# Side-chain changes in a minibinder against a Streptosporangiales thioesterase family protein

The target was a thioesterase family protein from Streptosporangiales, possibly one domain of a larger chain. Its site comprised an exposed β-strand and the helices and loops around it.

Target sequence: MSRSSQRKDDLPVKTAPTQLPVHGSRTITVAAPDCASQWGNDGLDVLSTPAILGHMERLCVDTLAAHLSPGDMTVGTGVQMRHLAPTNLGQNVTFQVTADRLTRNITVSFQVTDADSRLLSDGTHQRVVINEATFRARLSGADADRRSTP

Starting minibinder, 72 residues: MDEYEEAYAAFSDANLELVKDAYQELRKSGGLTFRNPVLRIDGYTYTLEVSATFTPDVIELSIRVERRKDSS

Computed backbone of the complex, before any changes:
């Protein structure tokens, strides 16, 4: 009896044949909600680190969705990143994500650059493939459990 | 038991506000690590951990979700 099928993390998720690596790109213009200095203390409106995370999360979701079975999605489980340079309100920035493999656990590398191709941020984003309906059903049950912590 | 063994707590949109709050707290206090439970399901507690280093040249940020089995 073969044991080669017991590693869930090594099994490819079902997709149409996919050329690897998978790449996604999105250019945004830094808007006021993206800025760290929403408090305005020093007059600087610059792209915040949490906004980078939010835009990166959305790009990862959108990029990977095209390669997953219907009904599946990814959720983030971790990030390691650097934020290397400030970027002013109104400037264009480009997010790029790359996944070398489409397994149940996916490591996505990302870069954020300005219009001159200067590196603003980079890092990795860990994601896991889940079935959306099942995940949402479990979260609905978990909301009832979340209030039980003494 | 569901076949999903991976983390239930999405770092994603559901936790982004908490990450933003953690980031702001770490930036103000000079602390290194923020931890907060974000999900309890099936006898496990999932804890968001945010770690950051702030220098003039770079912000380094690490976010992970740690799973721990409840004692009940």
């Amino acid at each position: 009896m073969s044991r080669s099928s017991q590693r869930k993390d090594d099994l490819p998720v079902k997709t149409a044949p996919t050329q690897l690596p998978v790449h996604g790109s999105r250019t945004i213009t830094v808007a006021a909600p993206d800025c760290a200095s929403q408090w305005g203390n020093d007059g600087l409106d610059v792209l915040s680190t949490p906004a980078i995370l939010g835009h990166m999360e959305r790009l990862c979701v959108d990029t990977l969705a095209a390669h997953l079975s219907p009904g599946d999605m990814t959720v983030g489980t971790g990030v390691q990143m650097r934020h290397l340079a400030p970027t002013n309100l109104g400037q264009n920035v480009t997010f790029q994500v790359t996944a070398d493999r489409l397994t149940r656990n996916i490591t996505v590398s990302f870069q954020v650059t300005d219009a001159d191709s200067r590196l603003l941020s980079d890092g990795t984003h860990q994601r896991v493939v889940i079935n959306e309906a099942t995940f949402r059903a479990r979260l609905s049950g978990a909301d009832a459990d979340r209030r039980s912590t003494p | 038991m569901d076949e999903y063994e991976e983390a239930y707590a999405a770092f994603s949109d559901a936790n982004l506000e908490l990450v933003k709050d953690a980031y702001q707290e770490l930036r103000k206090s000079g602390g290194l690590t923020f931890r907060n439970p974000v999900l309890r399901i099936d006898g496990y507690t999932y804890t968001l951990e945010v770690s950051a280093t702030f220098t003039p040249d770079v912000i380094e940020l690490s976010i992970r979700v740690e799973r721990r089995k409840d004692s009940s």

At the start, binder strand 3 paired through I59, L61 and I63 with the backbone of target H83, M81 and V79. Binder helix 1 rested against target T49 and P50, strand 1 lay near target R138 and A142, and the N-terminal loop reached target G76 and H125.

All structures and binding effects described here were computed, not measured. A script chose the changes and applied them to the baseline, the best design up to that point.

## Design 1: I41Y

I41Y, in binder strand 1, left predicted binding essentially unchanged and was not kept. Isoleucine had rested on target A142, whereas tyrosine only grazed target R138, and the backbone of binder V38 lost its hydrogen bond to target R146. The larger ring apparently found no extra surface to cover.

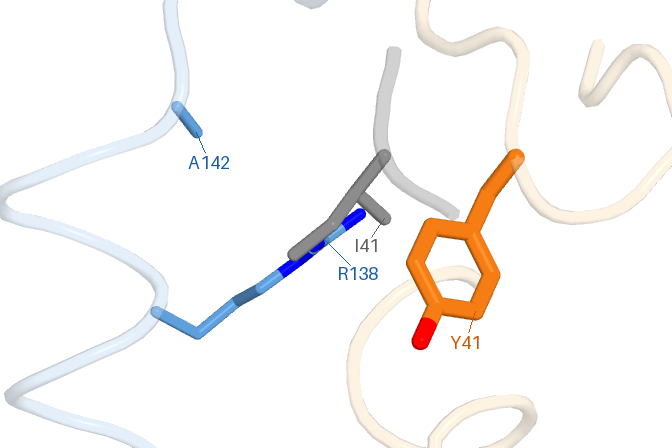
Binder I41Y beside target R138 and A142, with the old side chain gray, the new one orange and target residues blue. The close-ups each come from a single predicted structure, whose polar contacts are dashed; the text counts only contacts that most of the models share.

## Design 2: E6R

The charge reversal E6R, in the binder's N-terminal loop, was computed to be neutral, and the baseline stood. Neither side chain made a lasting contact with the target. The bond from binder V38 to target R146 again disappeared, suggesting that it contributed little.

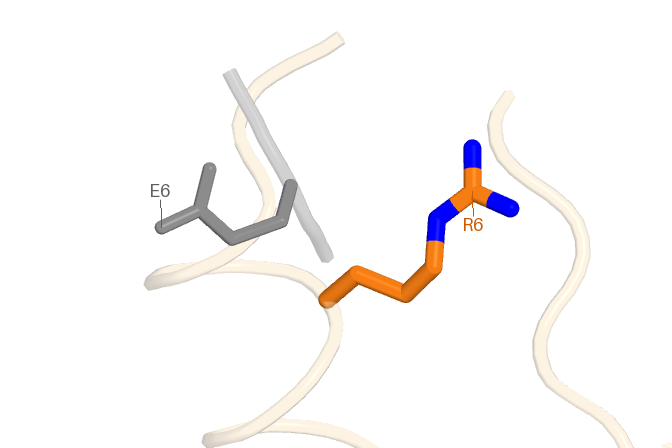
Binder E6R, with the old binder laid onto the new pose and no target residue near enough to draw.

## Design 3: Y23F

Y23F, in binder helix 1, was neither favored nor disfavored and was set aside. Removing the hydroxyl removed a hydrogen bond to target T49, but the ring stayed against target T49 and P50. The pose moved, and binder V38 lost its bond to target R146. Ring packing seemed to matter more here than the hydroxyl.

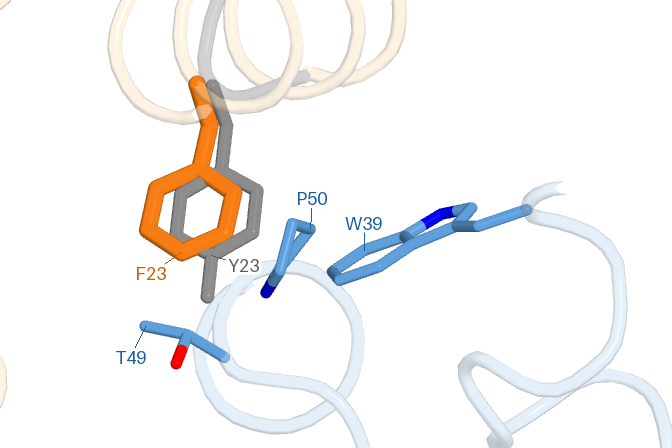
Binder Y23F with target W39, T49 and P50.

## Design 4: L39N

Predicted binding was about the same with L39N, in binder strand 1, so leucine was retained. It had only brushed target A142 and R146, and the polar asparagine made no persistent contact, while binder A7 settled against target V128. There was probably little packing to lose at this position.

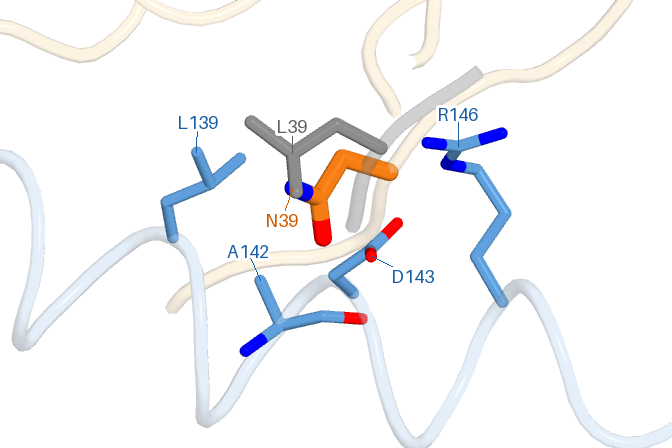
Binder L39N with target L139, A142, D143 and R146.

## Design 5: Y8W, R40F and L61Y

Together, Y8W in the binder's loop, R40F in strand 1 and L61Y in strand 3 were strongly disfavored by the calculation and were discarded. Binder L61 had nestled against target L53 and M81. Tyrosine kept the packing and backbone bond with target M81 but exchanged L53 for T49, while the pose shifted and binder Y23 lost its hydrogen bond to target T49.

Binder position 8 traded faint contacts with target F135 and L139 for one with G76, and position 40 lost its slight contact with target D145 and R146. Crowding at position 61 was a plausible cause, although no change was tested separately.

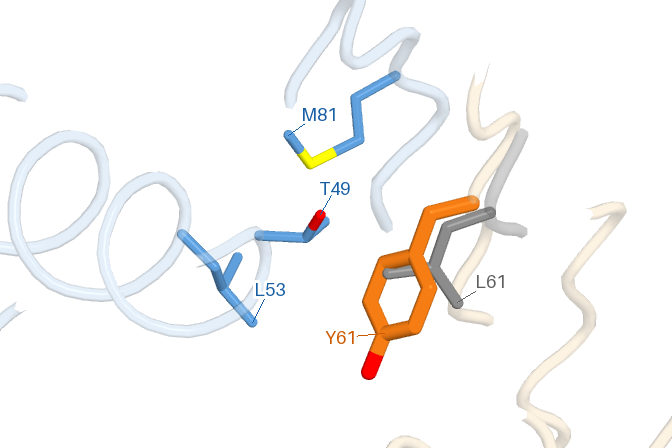
Binder L61Y with target T49, L53 and M81.

## Design 6: A9D

A9D, in the binder's N-terminal loop, improved predicted binding and became the baseline. Alanine had made no stable contact, whereas aspartate lay against target V75 and hydrogen-bonded to the backbone of target G76. Binder A10 gained a backbone bond with that same glycine and binder F11 reached target G78, although binder V38 lost its bond to target R146.

Closer seating of the loop along the target strand probably outweighed the cost of placing a negative charge near target E57.

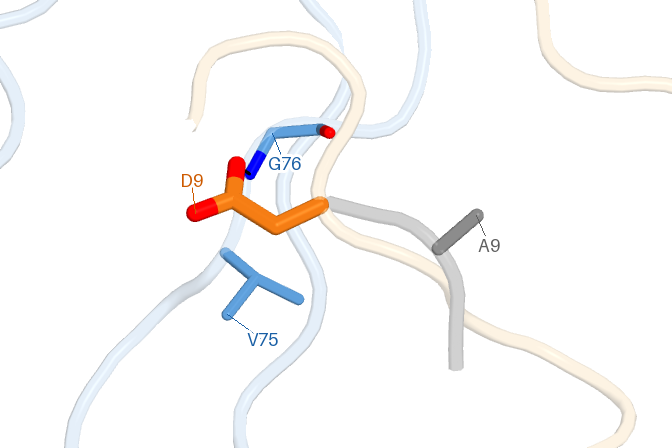
Binder A9D with target V75 and G76.

## Design 7: A7G

The loop change A7G made no appreciable difference to predicted binding and was not adopted. Binder A7 had skimmed target V75, V128 and F135, and glycine made equally marginal contacts with target V75, F135 and R138. Binder D9 lost its bond to target G76, so that bond alone was unlikely to explain the benefit of A9D.

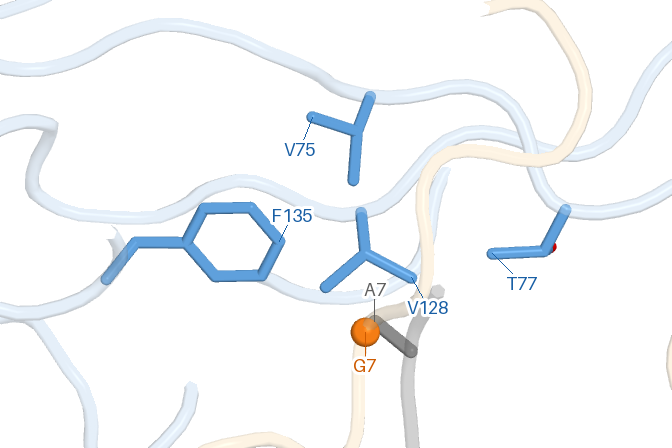
Binder A7G with target V75, T77, V128 and F135.

## Design 8: M1A

The calculation was indifferent to M1A, at the binder's N-terminus, and methionine stayed. Neither residue engaged the target consistently. Binder D9 lost both its bond to target G76 and its proximity to target E57, an attraction and a repulsion that may have been small or offsetting.

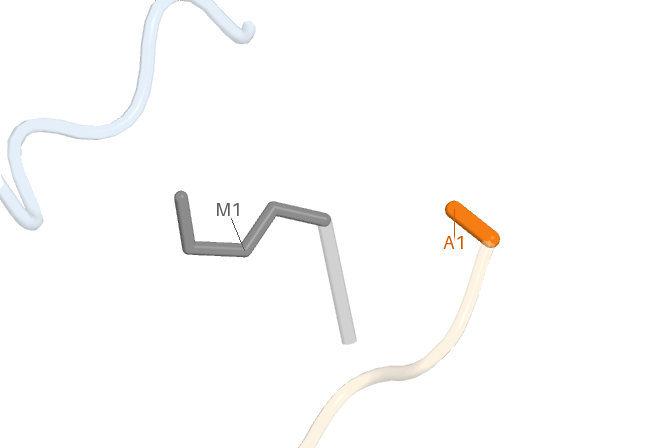
Binder M1A, with the old binder laid onto the new pose and no target residue within drawing range.

## Design 9: Y23F

On the baseline containing D9, Y23F was again computed to be neutral and was not kept. Phenylalanine could not hydrogen-bond to target T49 but lay against target Q38, T49 and P50. Binder L61 gained contact with target T49, while binder I63 left target L53 and binder D9 lost its bond to target G76. The hydroxyl thus appeared dispensable in both backgrounds.

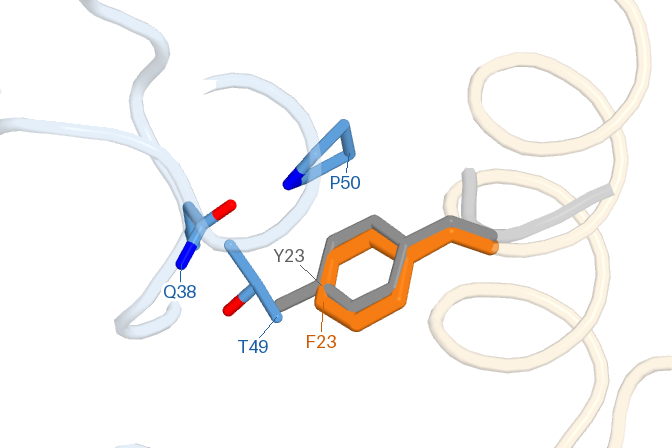
Binder Y23F with target Q38, T49 and P50.

## Design 10: V19I, I41Y and I63V

The combination of V19I in binder helix 1, I41Y in strand 1 and I63V in strand 3 was computed to be favorable, and all three changes entered the baseline. Binder V19 had scarcely reached target L53, but the longer isoleucine packed against it. At binder position 63, the shorter valine kept the backbone bond with target V79 and now leaned on that residue instead of target L53. Binder Y41 covered target A142, as isoleucine had.

Binder L61 and S62 gained contacts with target T49 and Q80, respectively, and binder D9 lost its bond to target G76. Adding a carbon at position 19 and removing one at 63 may have improved the hydrophobic fit. I41Y alone had been neutral on the starting design, but the individual contributions here were unresolved.

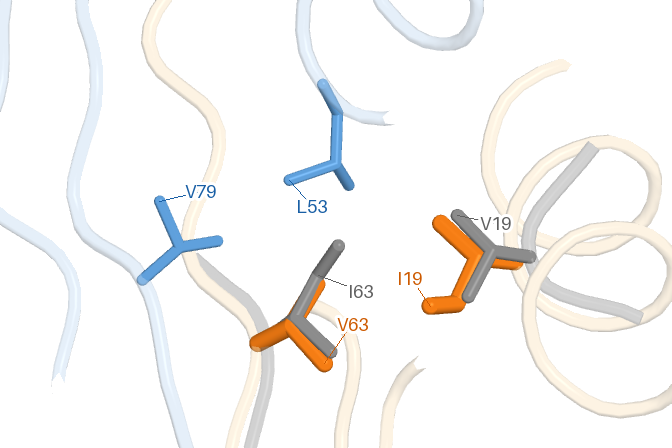
Binder I63V and V19I with target L53 and V79.

## Design 11: A7G

Repeated on the new baseline, A7G left predicted binding about level, and alanine was retained. The binder's methyl group had rested on target V128, whereas glycine formed a backbone hydrogen bond to target R138. One modest interaction may simply have replaced another.

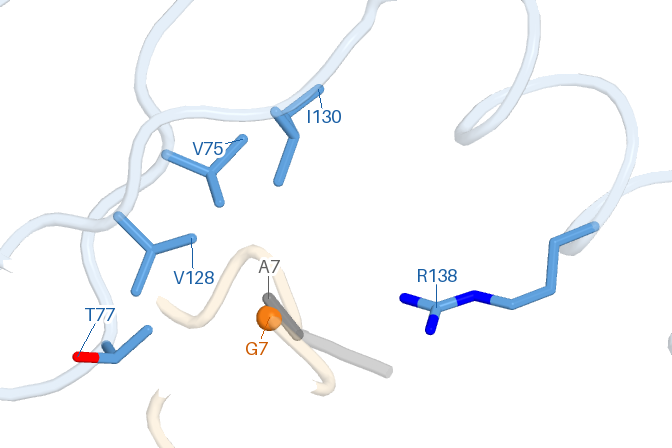
Binder A7G with target V75, T77, V128, I130 and R138.

## Design 12: F11Y

F11Y, in the binder's loop, reduced predicted binding and was rejected. Phenylalanine had filled a pocket lined by target L53, E57, G76, T77, G78, V79 and H125. Tyrosine kept all these contacts except T77 and added hydrogen bonds to the backbone of target G78 and V79, while binder D9 moved away from target E57. The new bonds probably failed to repay the cost of stripping water from a hydroxyl and fitting it into a snug pocket.

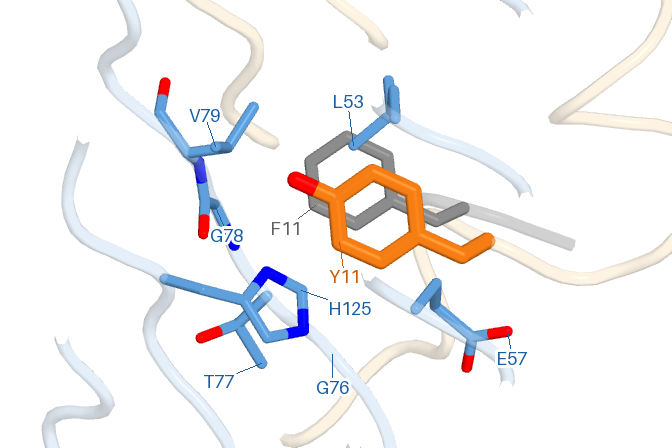
Binder F11Y with target L53, E57, G76, T77, G78, V79 and H125.

## Design 13: V58D

V58D, in binder strand 3, was computed to be highly unfavorable, and the baseline was kept. Valine had sat against target R82 and L84. The variant could not be placed reliably on the target, so its contacts were unknown. Although aspartate can pair with arginine, it covers leucine poorly and suits β-strands less well than valine, either of which could have contributed.

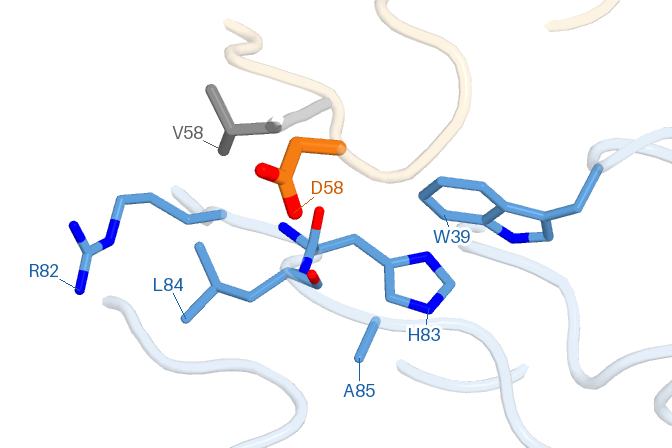
Binder V58D, laid onto the earlier design's pose, with target W39, R82, H83, L84 and A85.

## Design 14: E5K, E6V and V63T

With E5K and E6V in the binder's loop and V63T in strand 3, predicted binding was greatly reduced, and none was carried forward. Binder position 5 remained free of the target, and position 6 lost a glancing contact with target R138. Binder T63 kept the backbone pairing with target V79 but replaced valine's packing with another hydrogen bond to that backbone.

The pose changed. Binder Y4, A7 and Y8 met target E132, F135 and M73, respectively, while A7 left target V128 and binder D9 left target V75 and E57. A polar group may have been ill suited to position 63, but removing two negative charges from the loop could also have mattered.

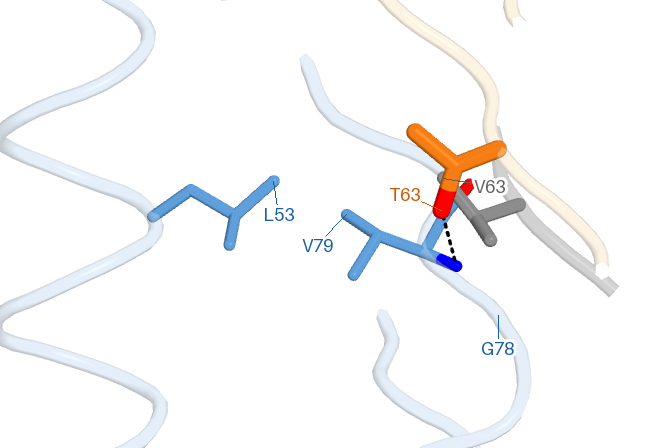
Binder V63T with target L53, G78 and V79.

## Design 15: L16V, K20Y and L39I

L16V and K20Y in binder helix 1, combined with L39I in strand 1, were heavily disfavored by the calculation and were dropped. Binder K20 had lain against target P50, L16 had lightly touched target L53 and G54, and L39 had grazed target A142. No dependable complex emerged, so new contacts could not explain the result. Valine's low helix preference and tyrosine's bulk were both possible causes.

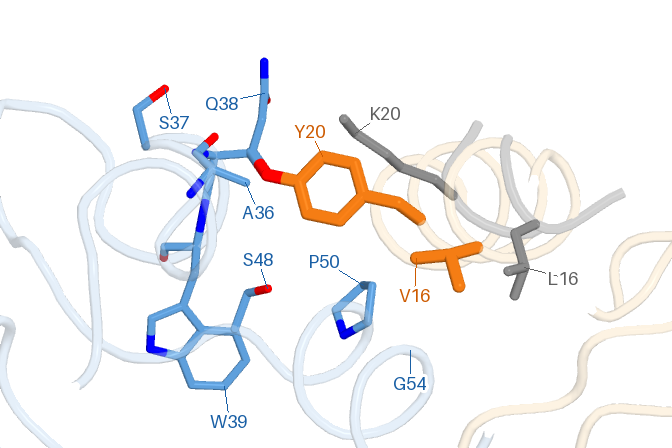
Binder K20Y and L16V with target A36, S37, Q38, W39, S48, P50 and G54.

## Design 16: D2Q, A10T and L61Y

D2Q and A10T in the binder's loop, together with L61Y in strand 3, sharply reduced predicted binding and were not retained. Binder position 2, previously free, now brushed target R104. Binder T10 kept its backbone pairing with target G76 and added a bond there, but lost alanine's packing on target T77. Binder Y61 preserved leucine's contacts with target T49 and M81 and added L53, yet the pose moved and binder K20 left target P50.

Both designs containing L61Y had shifted and fared much worse, which was consistent with an oversized side chain, though neither isolated it.

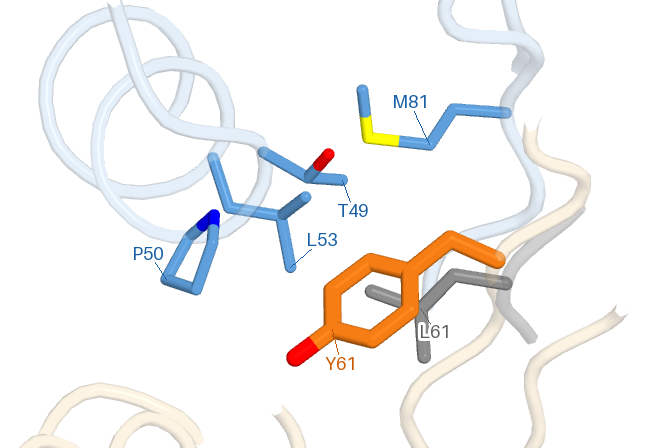
Binder L61Y with target T49, P50, L53 and M81.

## Design 17: A10K

The loop change A10K was computed to be strongly unfavorable and was discarded. Binder A10 had paired with the backbone of target G76 and fitted against target T77. Lysine retained only faint contact with either, and new packing between binder Y8 and target F135 did not compensate. The long, charged side chain probably kept the loop from lying close to the target strand.

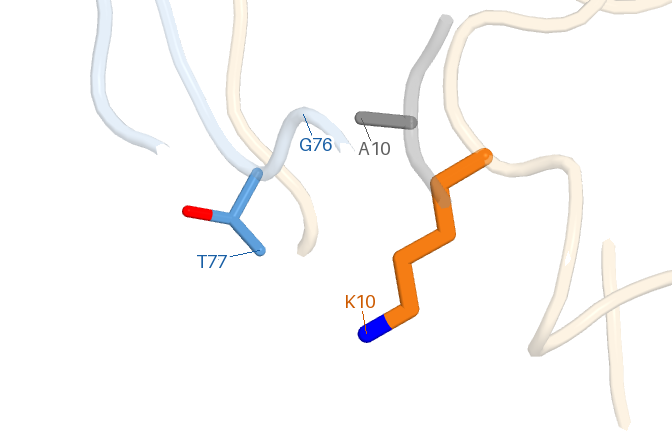
Binder A10K with target G76 and T77.

## The final design

Design 10, carrying A9D, V19I, I41Y and I63V, was the best overall. Its predicted binding was far better than that of the starting design, and its interface was modelled with confidence.

Final sequence: MDEYEEAYDAFSDANLELIKDAYQELRKSGGLTFRNPVLRYDGYTYTLEVSATFTPDVIELSVRVERRKDSS

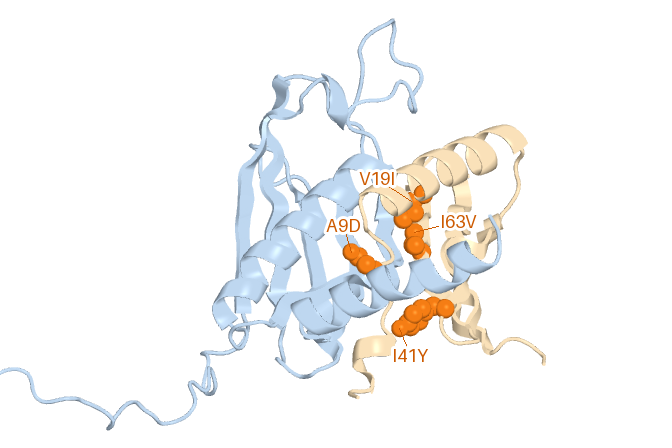
The final complex, with the target pale blue, the binder pale orange and side chains that differ from the start as orange spheres.

## What the predictions favored against this target

The predictions favored backbone pairing along the target strand, with binder I59, L61 and V63 bonded to target H83, M81 and V79, and binder A10 to target G76. Closely fitted nonpolar side chains surrounded these bonds: binder F11 in the pocket by target L53 and H125, a small A10 against target T77, and V58 against target R82 and L84. Binder I19 and V63, on target L53 and V79, were favored in a set with Y41. Aspartate was preferred to alanine at binder position 9, and either tyrosine or phenylalanine served at 23. Single changes at binder positions 1, 6, 7, 39 and 41 mattered little.

The calculation disfavored a ring hydroxyl at binder position 11, lysine at 10 and aspartate at 58. Tyrosine at 61, threonine at 63 and the helix changes L16V and K20Y also warranted caution, although they appeared only in combinations. Overall, preserving backbone pairing and hydrophobic fit seemed more valuable for predicted binding than adding side-chain hydrogen bonds.